Biochemist: How does an antibody grip a site where greasy leucine and isoleucine side chains lie among arginines and small polar groups? That is the problem posed by this DUF5659 domain-containing protein from a Thorarchaeota archaeon.

The target sequence is: MESYKTSDIVLAAYLRLSGCQIIGIEKEGRQGTFVFASVDESLIRTFGLGNATVEPVAFHGAIRQLTTSVRLVDA

The starting antibody Fv is: VH: EVQLVESGGGLVQPGGSLRLSCAASGFTSSNFADHWVRQAPGKGLEWVASIFTWIGLPSYADSVKGRFTISADTSKNTAYLQMNSLRAEDTAVYYCARIEFSDGDSGYLQPSDIYWGQGTLVTVSS VL: DIQMTQSPSSLSASVGDRVTITCRASQSISDNLAWYQQKPGKAPKLLIYSASTLRSGVPSRFSGSRSGTDFTLTISSLQPEDFATYYCQQLRLPSTFGQGTKVEIK

This is the structural model for those sequences.
């Protein structure tokens, strides 16, 4: 099982709301990269085609939670 | 009325294991981080582990990595510290603490209060 | 890891004295700093969070301030109940405490 990494917070929030598990955050300077245990490739494809949908309040909450996590993790 | 109650401390031989529990009650926030902090007899406070409950992401002090595991059961509002391969230097009072987070003016959550339990004693002695 | 250097390690003071305790972070922690008071046999008690925000119910003689990576806890007029050990904690992860400052009766 191979991990998936992204620094795109919009994609990361979508993946989290889709049930993917974050297992780590890697920082280089101020930039955070989210590490997921695994990600179904169909989610990546759906997002890349512009077909991803989210519940707006949950998405806003996920963005705030992920931003907070990046801010608190030591580089 | 908010409360954190630790349990599971006791006497254990080196190399042994214990699981500590931190039962929370009276809290209303859904965004919080649970921490374990220990204090050896006559010594200062030492952070041990934390877990952000919104993503389940743990963090550990170097002195306990690979031996201790923090977890949370949100349905029971309880955090756990599984301690394996215990050493004499792990002897301490173990406190749980909860940092609550709330919305602010920023695009991220702000800490808003920190609560502590009463502590539970772990003694590691041959 | 971010190191917190707390000073002094102990001090002697009289009731009514102004007391200043400092913590220095080895790198930026923004305002992610808490101050605690601890008495023997008791859990730490939160005084100040976010570097300078006084917790509800804590007497106004306590204050916290930040200048860059230098943080200060001030007790403007020491009271008999303030003789205790004080700790700072930086709240980024991994988190760390200062070594503590014991405030003793002169």
């Amino acid at each position: 099982m191979e991990s998936y990494k992204t620094s795109d917070i919009v994609l990361a929030a979508y993946l989290r709301l889709s049930g993917c598990q974050i297992i780590g955050i890697e920082k280089e300077g101020r930039q955070g990269t989210f590490v997921f245990a695994s990600v179904d490739e169909s989610l990546i494809r759906t997002f890349g085609l512009g077909n991803a949908t989210v519940e707006p309040v949950a998405f806003h909450g996920a963005i705030r939670q992920l931003t907070t996590s990046v801010r608190l993790v030591d580089a | 009325e908010v409360q954190l109650v630790e349990s599971g401390g006791g006497l254990v031989q080196p190399g042994g294991s214990l699981r500590l529990s931190c039962a929370a009650s009276g809290f209303t926030s859904s965004n919080f981080a649970d921490h374990w902090v220990r204090q050896a007899p006559g010594k200062g406070l030492e952070w041990v582990a934390s877990i952000f409950t919104w993503i389940g992401l743990p963090s550990y002090a170097d002195s306990v990595k690979g031996r201790f595991t923090i977890s949370a059961d949100t349905s029971k509002n309880t955090a756990y510290l599984q301690m394996n391969s215990l050493r004499a230097e792990d002897t301490a009072v173990y406190y749980c603490a909860r940092i609550e987070f709330s919305d602010g003016d920023s695009g991220y959550l702000q800490p808003s209060d920190i609560y502590w339990g009463q502590g539970t004693l772990v003694t590691v002695s041959s | 890891d971010i190191q917190m250097t707390q000073s002094p390690s102990s001090l002697s003071a009289s009731v009514g004295d102004r007391v200043t305790i400092t913590c220095r972070a080895s790198q930026s922690i923004s305002d992610n700093l808490a101050w605690y008071q601890q008495k023997p046999g008791k859990a730490p008690k939160l005084l100040i969070y976010s570097a300078s925000t006084l917790r509800s119910g804590v007497p106004s003689r306590f204050s916290g301030s930040r200048s860059g990576t230098d943080f200060t806890l001030t007790i403007s007029s020491l009271q008999p109940e303030d003789f205790a050990t004080y700790y700072c904690q930086q709240l980024r992860l991994p988190s760390t405490f200062g070594q503590g400052t014991k405030v003793e009766i002169k």

Structural biologist: Every structure and outcome here is computed, and none comes from a binding measurement. Numbering is sequential along each chain, with H: marking the heavy chain, L: the light chain and no prefix the target. Each variant is compared with the parent sequence, the best design up to that point.

Biochemist: What does L:S30D/L:R92K do?

Structural biologist: It is predicted to improve binding, and both substitutions enter the parent sequence. In CDR-L1, L:Ser30 has no steady partner, while the aspartate grazes Arg71. In CDR-L3, L:Lys92 still rests against Leu72 but loses the arginine's hydrogen bond to the Val73 backbone and, in this model, its closeness to Lys27. A better charge balance may help, though neither substitution can be credited alone.

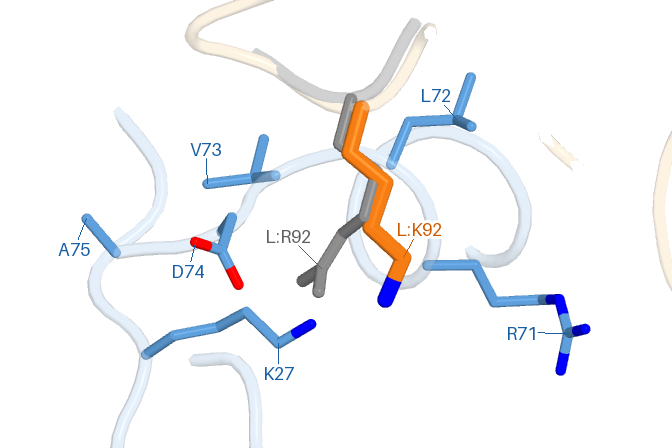
L:R92K, with the old side chain gray, the new one orange and target residues blue, including Lys27, Leu72 and Val73. Each close-up shows one of several predicted models, with close polar atoms joined by dashes; a bond that most other predictions lack is treated as absent in the text.

Biochemist: And H:N31R/H:I55W?

Structural biologist: That pair is predicted to impair binding severely. In the parent sequence, H:Asn31 of CDR-H1 hydrogen-bonds to Gln65, and H:Ile55 of CDR-H2 leans on Arg16. The variant cannot be placed reliably on the target, so crowding by tryptophan or repulsion of the added arginine is only conjecture.

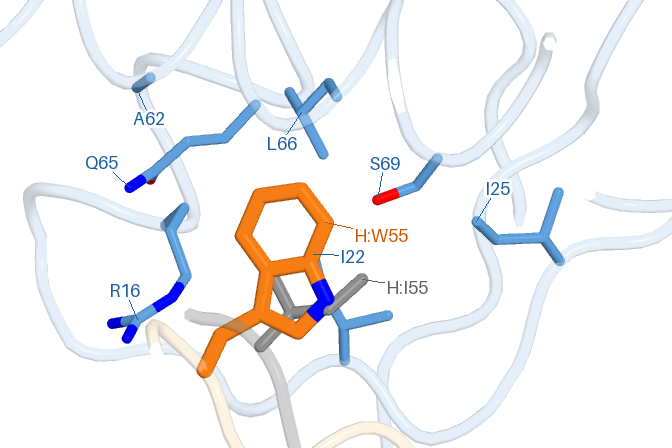
H:I55W, shown with target residues including Arg16, Ile22, Gln65 and Ser69.

Biochemist: What about H:F101K/H:G107H, in CDR-H3?

Structural biologist: Predicted binding is greatly impaired. H:Phe101 normally covers Thr68 and Leu72 on the target helix, while H:Gly107 skims Arg64 and Thr67. No trustworthy arrangement emerges for the variant. Putting a charge against that largely nonpolar patch could be costly, but the histidine may contribute too.

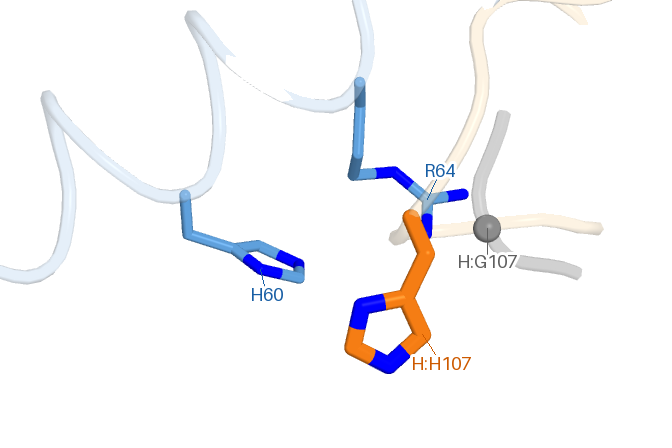
H:G107H laid onto the earlier design's pose, with target His60 and Arg64.

Biochemist: How does H:L57N fare?

Structural biologist: It is predicted to impair binding. H:Leu57, in CDR-H2, lies along Ile22, Ile23, Gly24 and Ile25. Asparagine keeps only Gly24, and H:Ile55 loses its contact with Arg16 as well. A polar amide seems a poor match for this isoleucine-rich stretch.

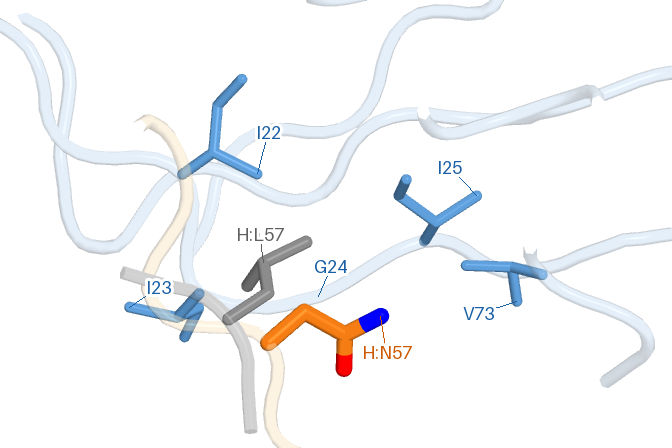
H:L57N, with target Ile22, Ile23, Gly24 and Ile25.

Biochemist: And H:L57F/H:D103N?

Structural biologist: Predicted binding is about the same, so the parent sequence stays. Phenylalanine still covers Ile23 through Ile25. In CDR-H3, the salt bridge from H:Asp103 to Arg64 becomes a hydrogen bond from asparagine. Some other contacts drop away, including H:Phe101 with Thr68, but both replacements apparently preserve enough of the original chemistry.

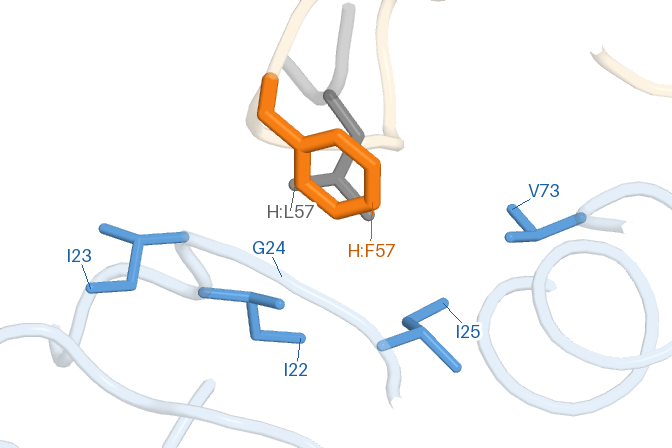
H:L57F, with the target stretch from Ile22 to Ile25 and Val73.

Biochemist: What happens with H:L57T/H:Y108F?

Structural biologist: It is predicted to impair binding sharply. Threonine reaches Ile23 and Gly24 but gives up Ile22 and Ile25. In CDR-H3, H:Tyr108 lies against Thr67, Thr68 and Arg71 and hydrogen-bonds to Arg71. Phenylalanine loses that bond and the Thr68 contact, and H:Phe101 also leaves Thr68. Thinner coverage of both strand and helix is a plausible cause, though the shares cannot be separated.

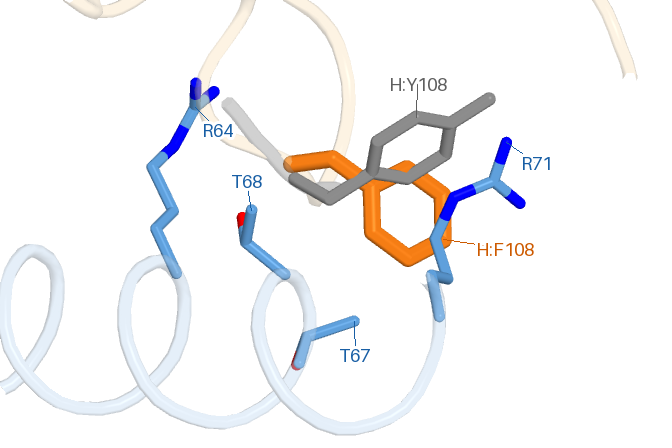
H:Y108F, with target Arg64, Thr67, Thr68 and Arg71.

Biochemist: What about H:Y108M by itself?

Structural biologist: Little change in binding is predicted, and it is not kept. Methionine retains the backbone hydrogen bond to Arg64 and the packing against Thr67 and Arg71. The Arg71 hydrogen bond and Thr68 contact go, as does the contact of H:Leu57 with Ile22. The tyrosine hydroxyl therefore looks dispensable, and its loss alone probably does not explain the previous variant.

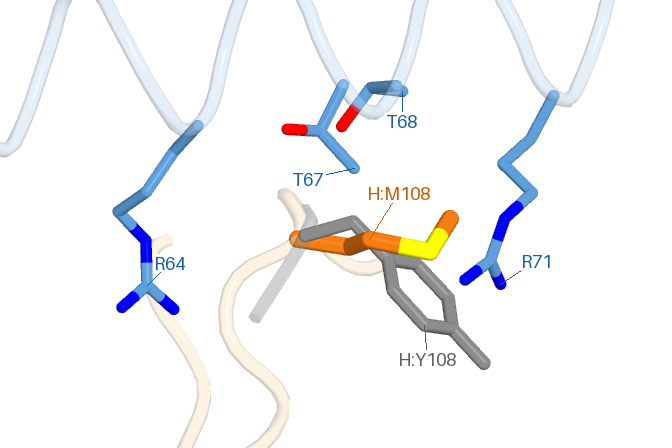
H:Y108M, alongside target Arg64, Thr67, Thr68 and Arg71.

Biochemist: And H:F52I/L:L93I?

Structural biologist: This is predicted to improve binding greatly, and it becomes the parent sequence. In CDR-H2, H:Phe52 touches Ser69 and Leu72, whereas isoleucine keeps only Leu72. In CDR-L3, L:Ile93 makes the same backbone-to-backbone hydrogen bonds with Leu72 and Asp74 as leucine does.

Elsewhere, H:Trp54 gains Leu72 and L:Lys92 gains Asp74, while H:Leu57 loses Ile22 and H:Tyr108 its backbone bond to Arg64. The neighbours may settle more snugly around Leu72, but the contacts do not clearly explain so large a gain or say which substitution supplies it.

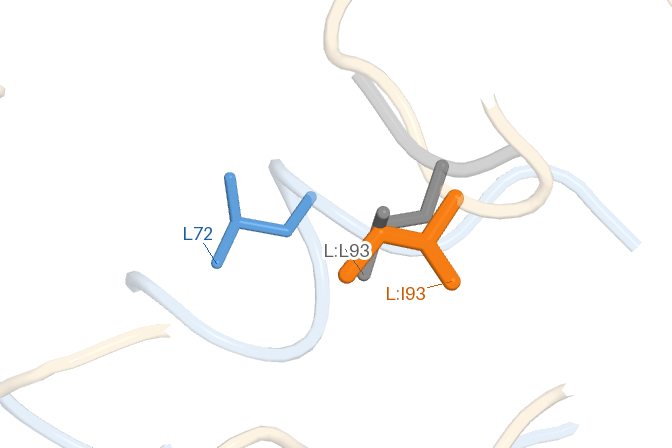
L:L93I, with target Leu72.

Biochemist: What does H:W54S/H:L109N do?

Structural biologist: It is predicted to impair binding heavily. H:Trp54, in CDR-H2, spreads over Gln65, Thr68 and Leu72 and hydrogen-bonds to Ser69 and the Gln65 backbone. Serine keeps just the Gln65 packing and a backbone bond to Arg16. In CDR-H3, asparagine preserves the backbone bond of H:Leu109 to Thr68 but not its packing against Gln65 and Thr68. The H:Asn31 hydrogen bond and H:Asp103 salt bridge also vanish, suggesting a wider loosening along the helix.

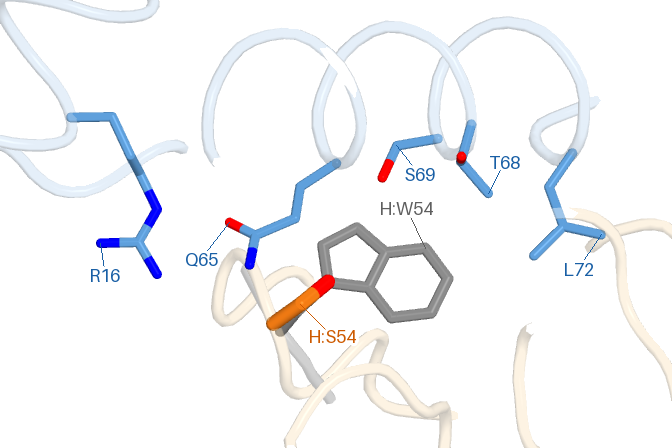
H:W54S, with target Arg16, Gln65, Thr68, Ser69 and Leu72.

Biochemist: And H:G107A?

Structural biologist: Modelled binding is essentially unchanged, so glycine stays. Either residue only brushes Arg64 and Thr67. There seems to be room for a methyl group, but little for it to gain.

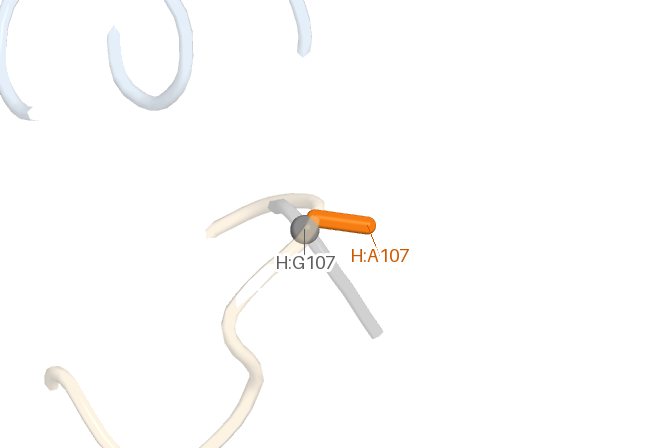
H:G107A, with no target residue near enough to be drawn.

Biochemist: How about H:G56S/H:F101E?

Structural biologist: A large impairment of binding is predicted. In CDR-H2, H:Gly56 faintly touches Gln21, and serine finds no lasting contact. Glutamate only grazes Thr68 and Leu72, where H:Phe101 sits firmly. H:Tyr108 loses its bond to Arg71, although H:Ile55 gains Ile22. Both variants with a charge replacing H:Phe101 fare badly, which suggests a need for nonpolar surface, but each carries a second substitution.

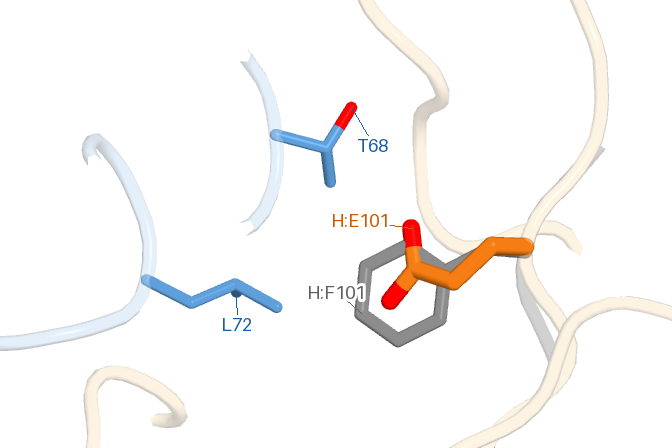
H:F101E, with target Thr68 and Leu72.

Biochemist: What about H:A33V, in CDR-H1?

Structural biologist: It is predicted to improve binding and is carried forward. Alanine has no stable target contact, while valine just reaches Leu72. Around it, H:Ile52 gains Ser69, H:Ile55 gains Ile22 and H:Tyr108 recovers its backbone bond to Arg64, though L:Lys92 leaves Asp74. With so light a direct contact, valine may act mainly by bracing the neighbouring loops.

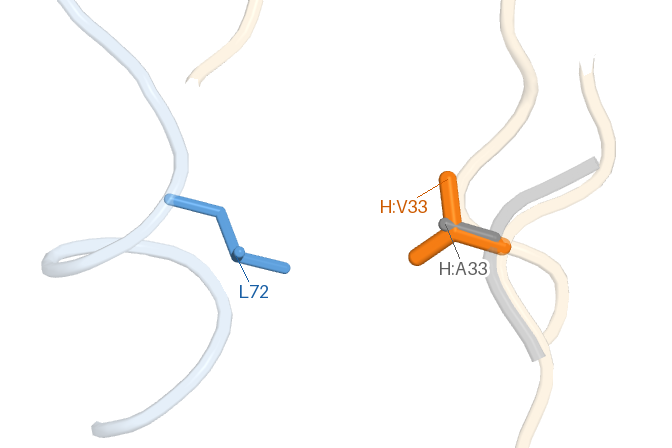
H:A33V, with target Leu72.

Biochemist: And L:K92L?

Structural biologist: Predicted binding hardly moves, and lysine stays. In the current parent sequence, L:Lys92 rests on Leu72 and sits near the similarly charged Lys27. Leucine keeps the packing and removes the charge, so that repulsion appears to cost little.

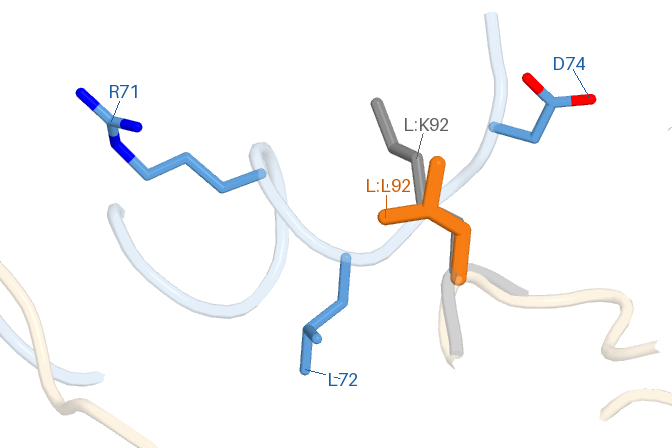
L:K92L, with target Arg71, Leu72 and Asp74.

Biochemist: What happens with H:W54S/H:I55T?

Structural biologist: The pair is predicted to impair binding severely. Serine again forfeits the tryptophan's hold on Thr68 and Leu72 and its hydrogen bonds to Gln65 and Ser69. H:Ile55 lies against Arg16 and Ile22 and makes a backbone bond to Gln21, whereas threonine only skims Arg16, Ile22, Leu66 and Ser69. H:Leu57 regains Ile22, but two smaller polar side chains probably leave this region underfilled.

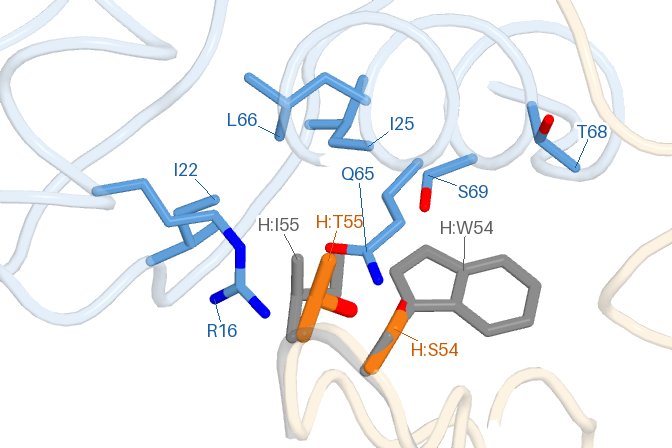
H:W54S/H:I55T, with target residues including Arg16, Ile22, Gln65, Ser69 and Leu72.

Biochemist: And H:I55N alone?

Structural biologist: That is predicted to impair binding. Asparagine exchanges the isoleucine's contacts with Arg16, Gln21 and Ile22 for a hydrogen bond to Ser69. H:Ile52 also loses Ser69, and H:Tyr108 its backbone bond to Arg64. A new polar bond apparently does not repay the lost packing and the cost of stripping water from an amide.

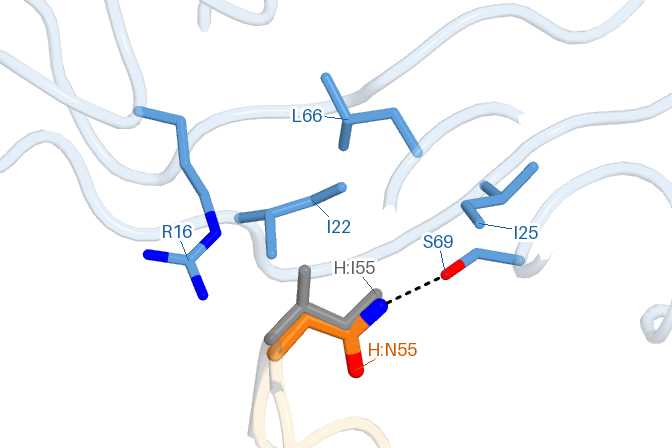
H:I55N, with target Arg16, Ile22, Ile25, Leu66 and Ser69.

Biochemist: How does H:Y108W/L:L91I fare?

Structural biologist: Binding is predicted to stay level, and neither substitution is adopted. Tryptophan covers Thr67, Thr68 and Arg71 as tyrosine does, without the hydrogen bonds to Arg64 and Arg71. In CDR-L3, L:Leu91 and its isoleucine replacement both make only glancing contact with Leu72. As with methionine, packing seems to matter more than the hydroxyl of H:Tyr108.

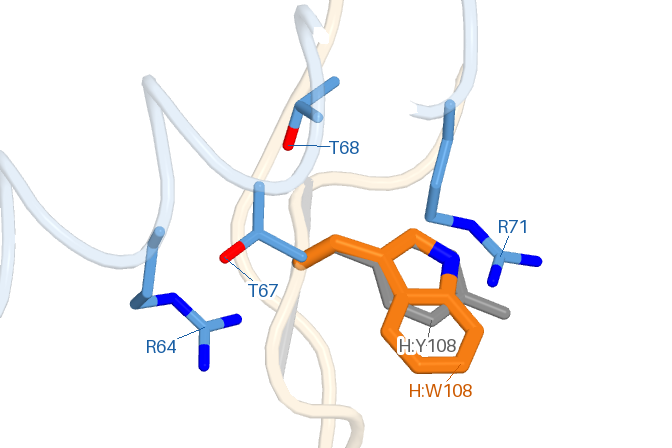
H:Y108W, with target Arg64, Thr67, Thr68 and Arg71.

Biochemist: What about H:G104S?

Structural biologist: It has no clear effect on predicted binding, so the parent sequence stands. Glycine and serine both bond to Arg64 through the CDR-H3 backbone, which needs no particular side chain. L:Asp30 gains a salt bridge to target Arg30 while H:Ser106 loses its backbone bond to Arg64, and these shifts may cancel.

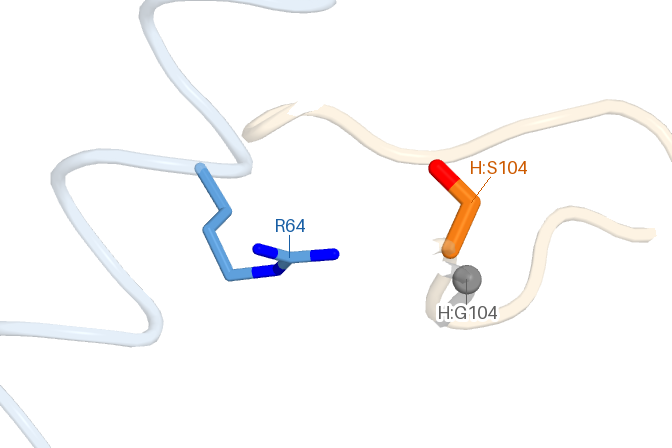
H:G104S, with target Arg64.

Biochemist: Which design is best overall?

Structural biologist: The one carrying H:A33V/H:F52I/L:S30D/L:R92K/L:L93I. It is predicted to bind far better than the starting Fv, and its interface is modelled with confidence.

Its sequence is: VH: EVQLVESGGGLVQPGGSLRLSCAASGFTSSNFVDHWVRQAPGKGLEWVASIITWIGLPSYADSVKGRFTISADTSKNTAYLQMNSLRAEDTAVYYCARIEFSDGDSGYLQPSDIYWGQGTLVTVSS VL: DIQMTQSPSSLSASVGDRVTITCRASQSIDDNLAWYQQKPGKAPKLLIYSASTLRSGVPSRFSGSRSGTDFTLTISSLQPEDFATYYCQQLKIPSTFGQGTKVEIK

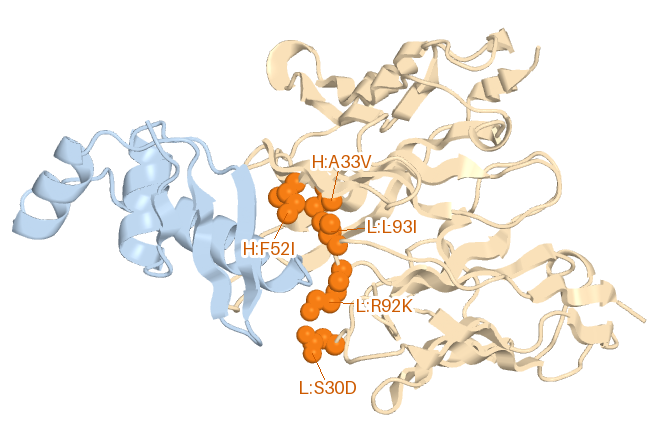
The whole final complex, with the target pale blue, the binder pale orange and side chains that differ from the start as orange spheres.

Biochemist: So what does this target want from a binder?

Structural biologist: The predictions favor broad nonpolar coverage of the helix around Thr68 and Leu72, supplied by aromatic H:Trp54 and H:Phe101 with aliphatic H:Leu109, although the evidence for those three comes from paired substitutions. They also favor hydrophobic side chains at H:Ile55 and H:Leu57, facing Arg16 and the stretch from Ile22 to Ile25. Near Leu72, branched aliphatic residues do well: H:Val33 alone, and H:Ile52 with L:Ile93 as a pair.

Polar contacts surround this core, from H:Asn31 to Gln65, from H:Asp103 and the CDR-H3 backbone to Arg64, and from the L:Ile93 backbone to Leu72 and Asp74. There is latitude at H:Tyr108 for methionine or tryptophan, and at L:Lys92 for leucine. What the predictions discourage is shrinking H:Trp54, putting a charge in place of H:Phe101, or trading H:Ile55 or H:Leu57 for a small polar residue, even one that offers a new hydrogen bond.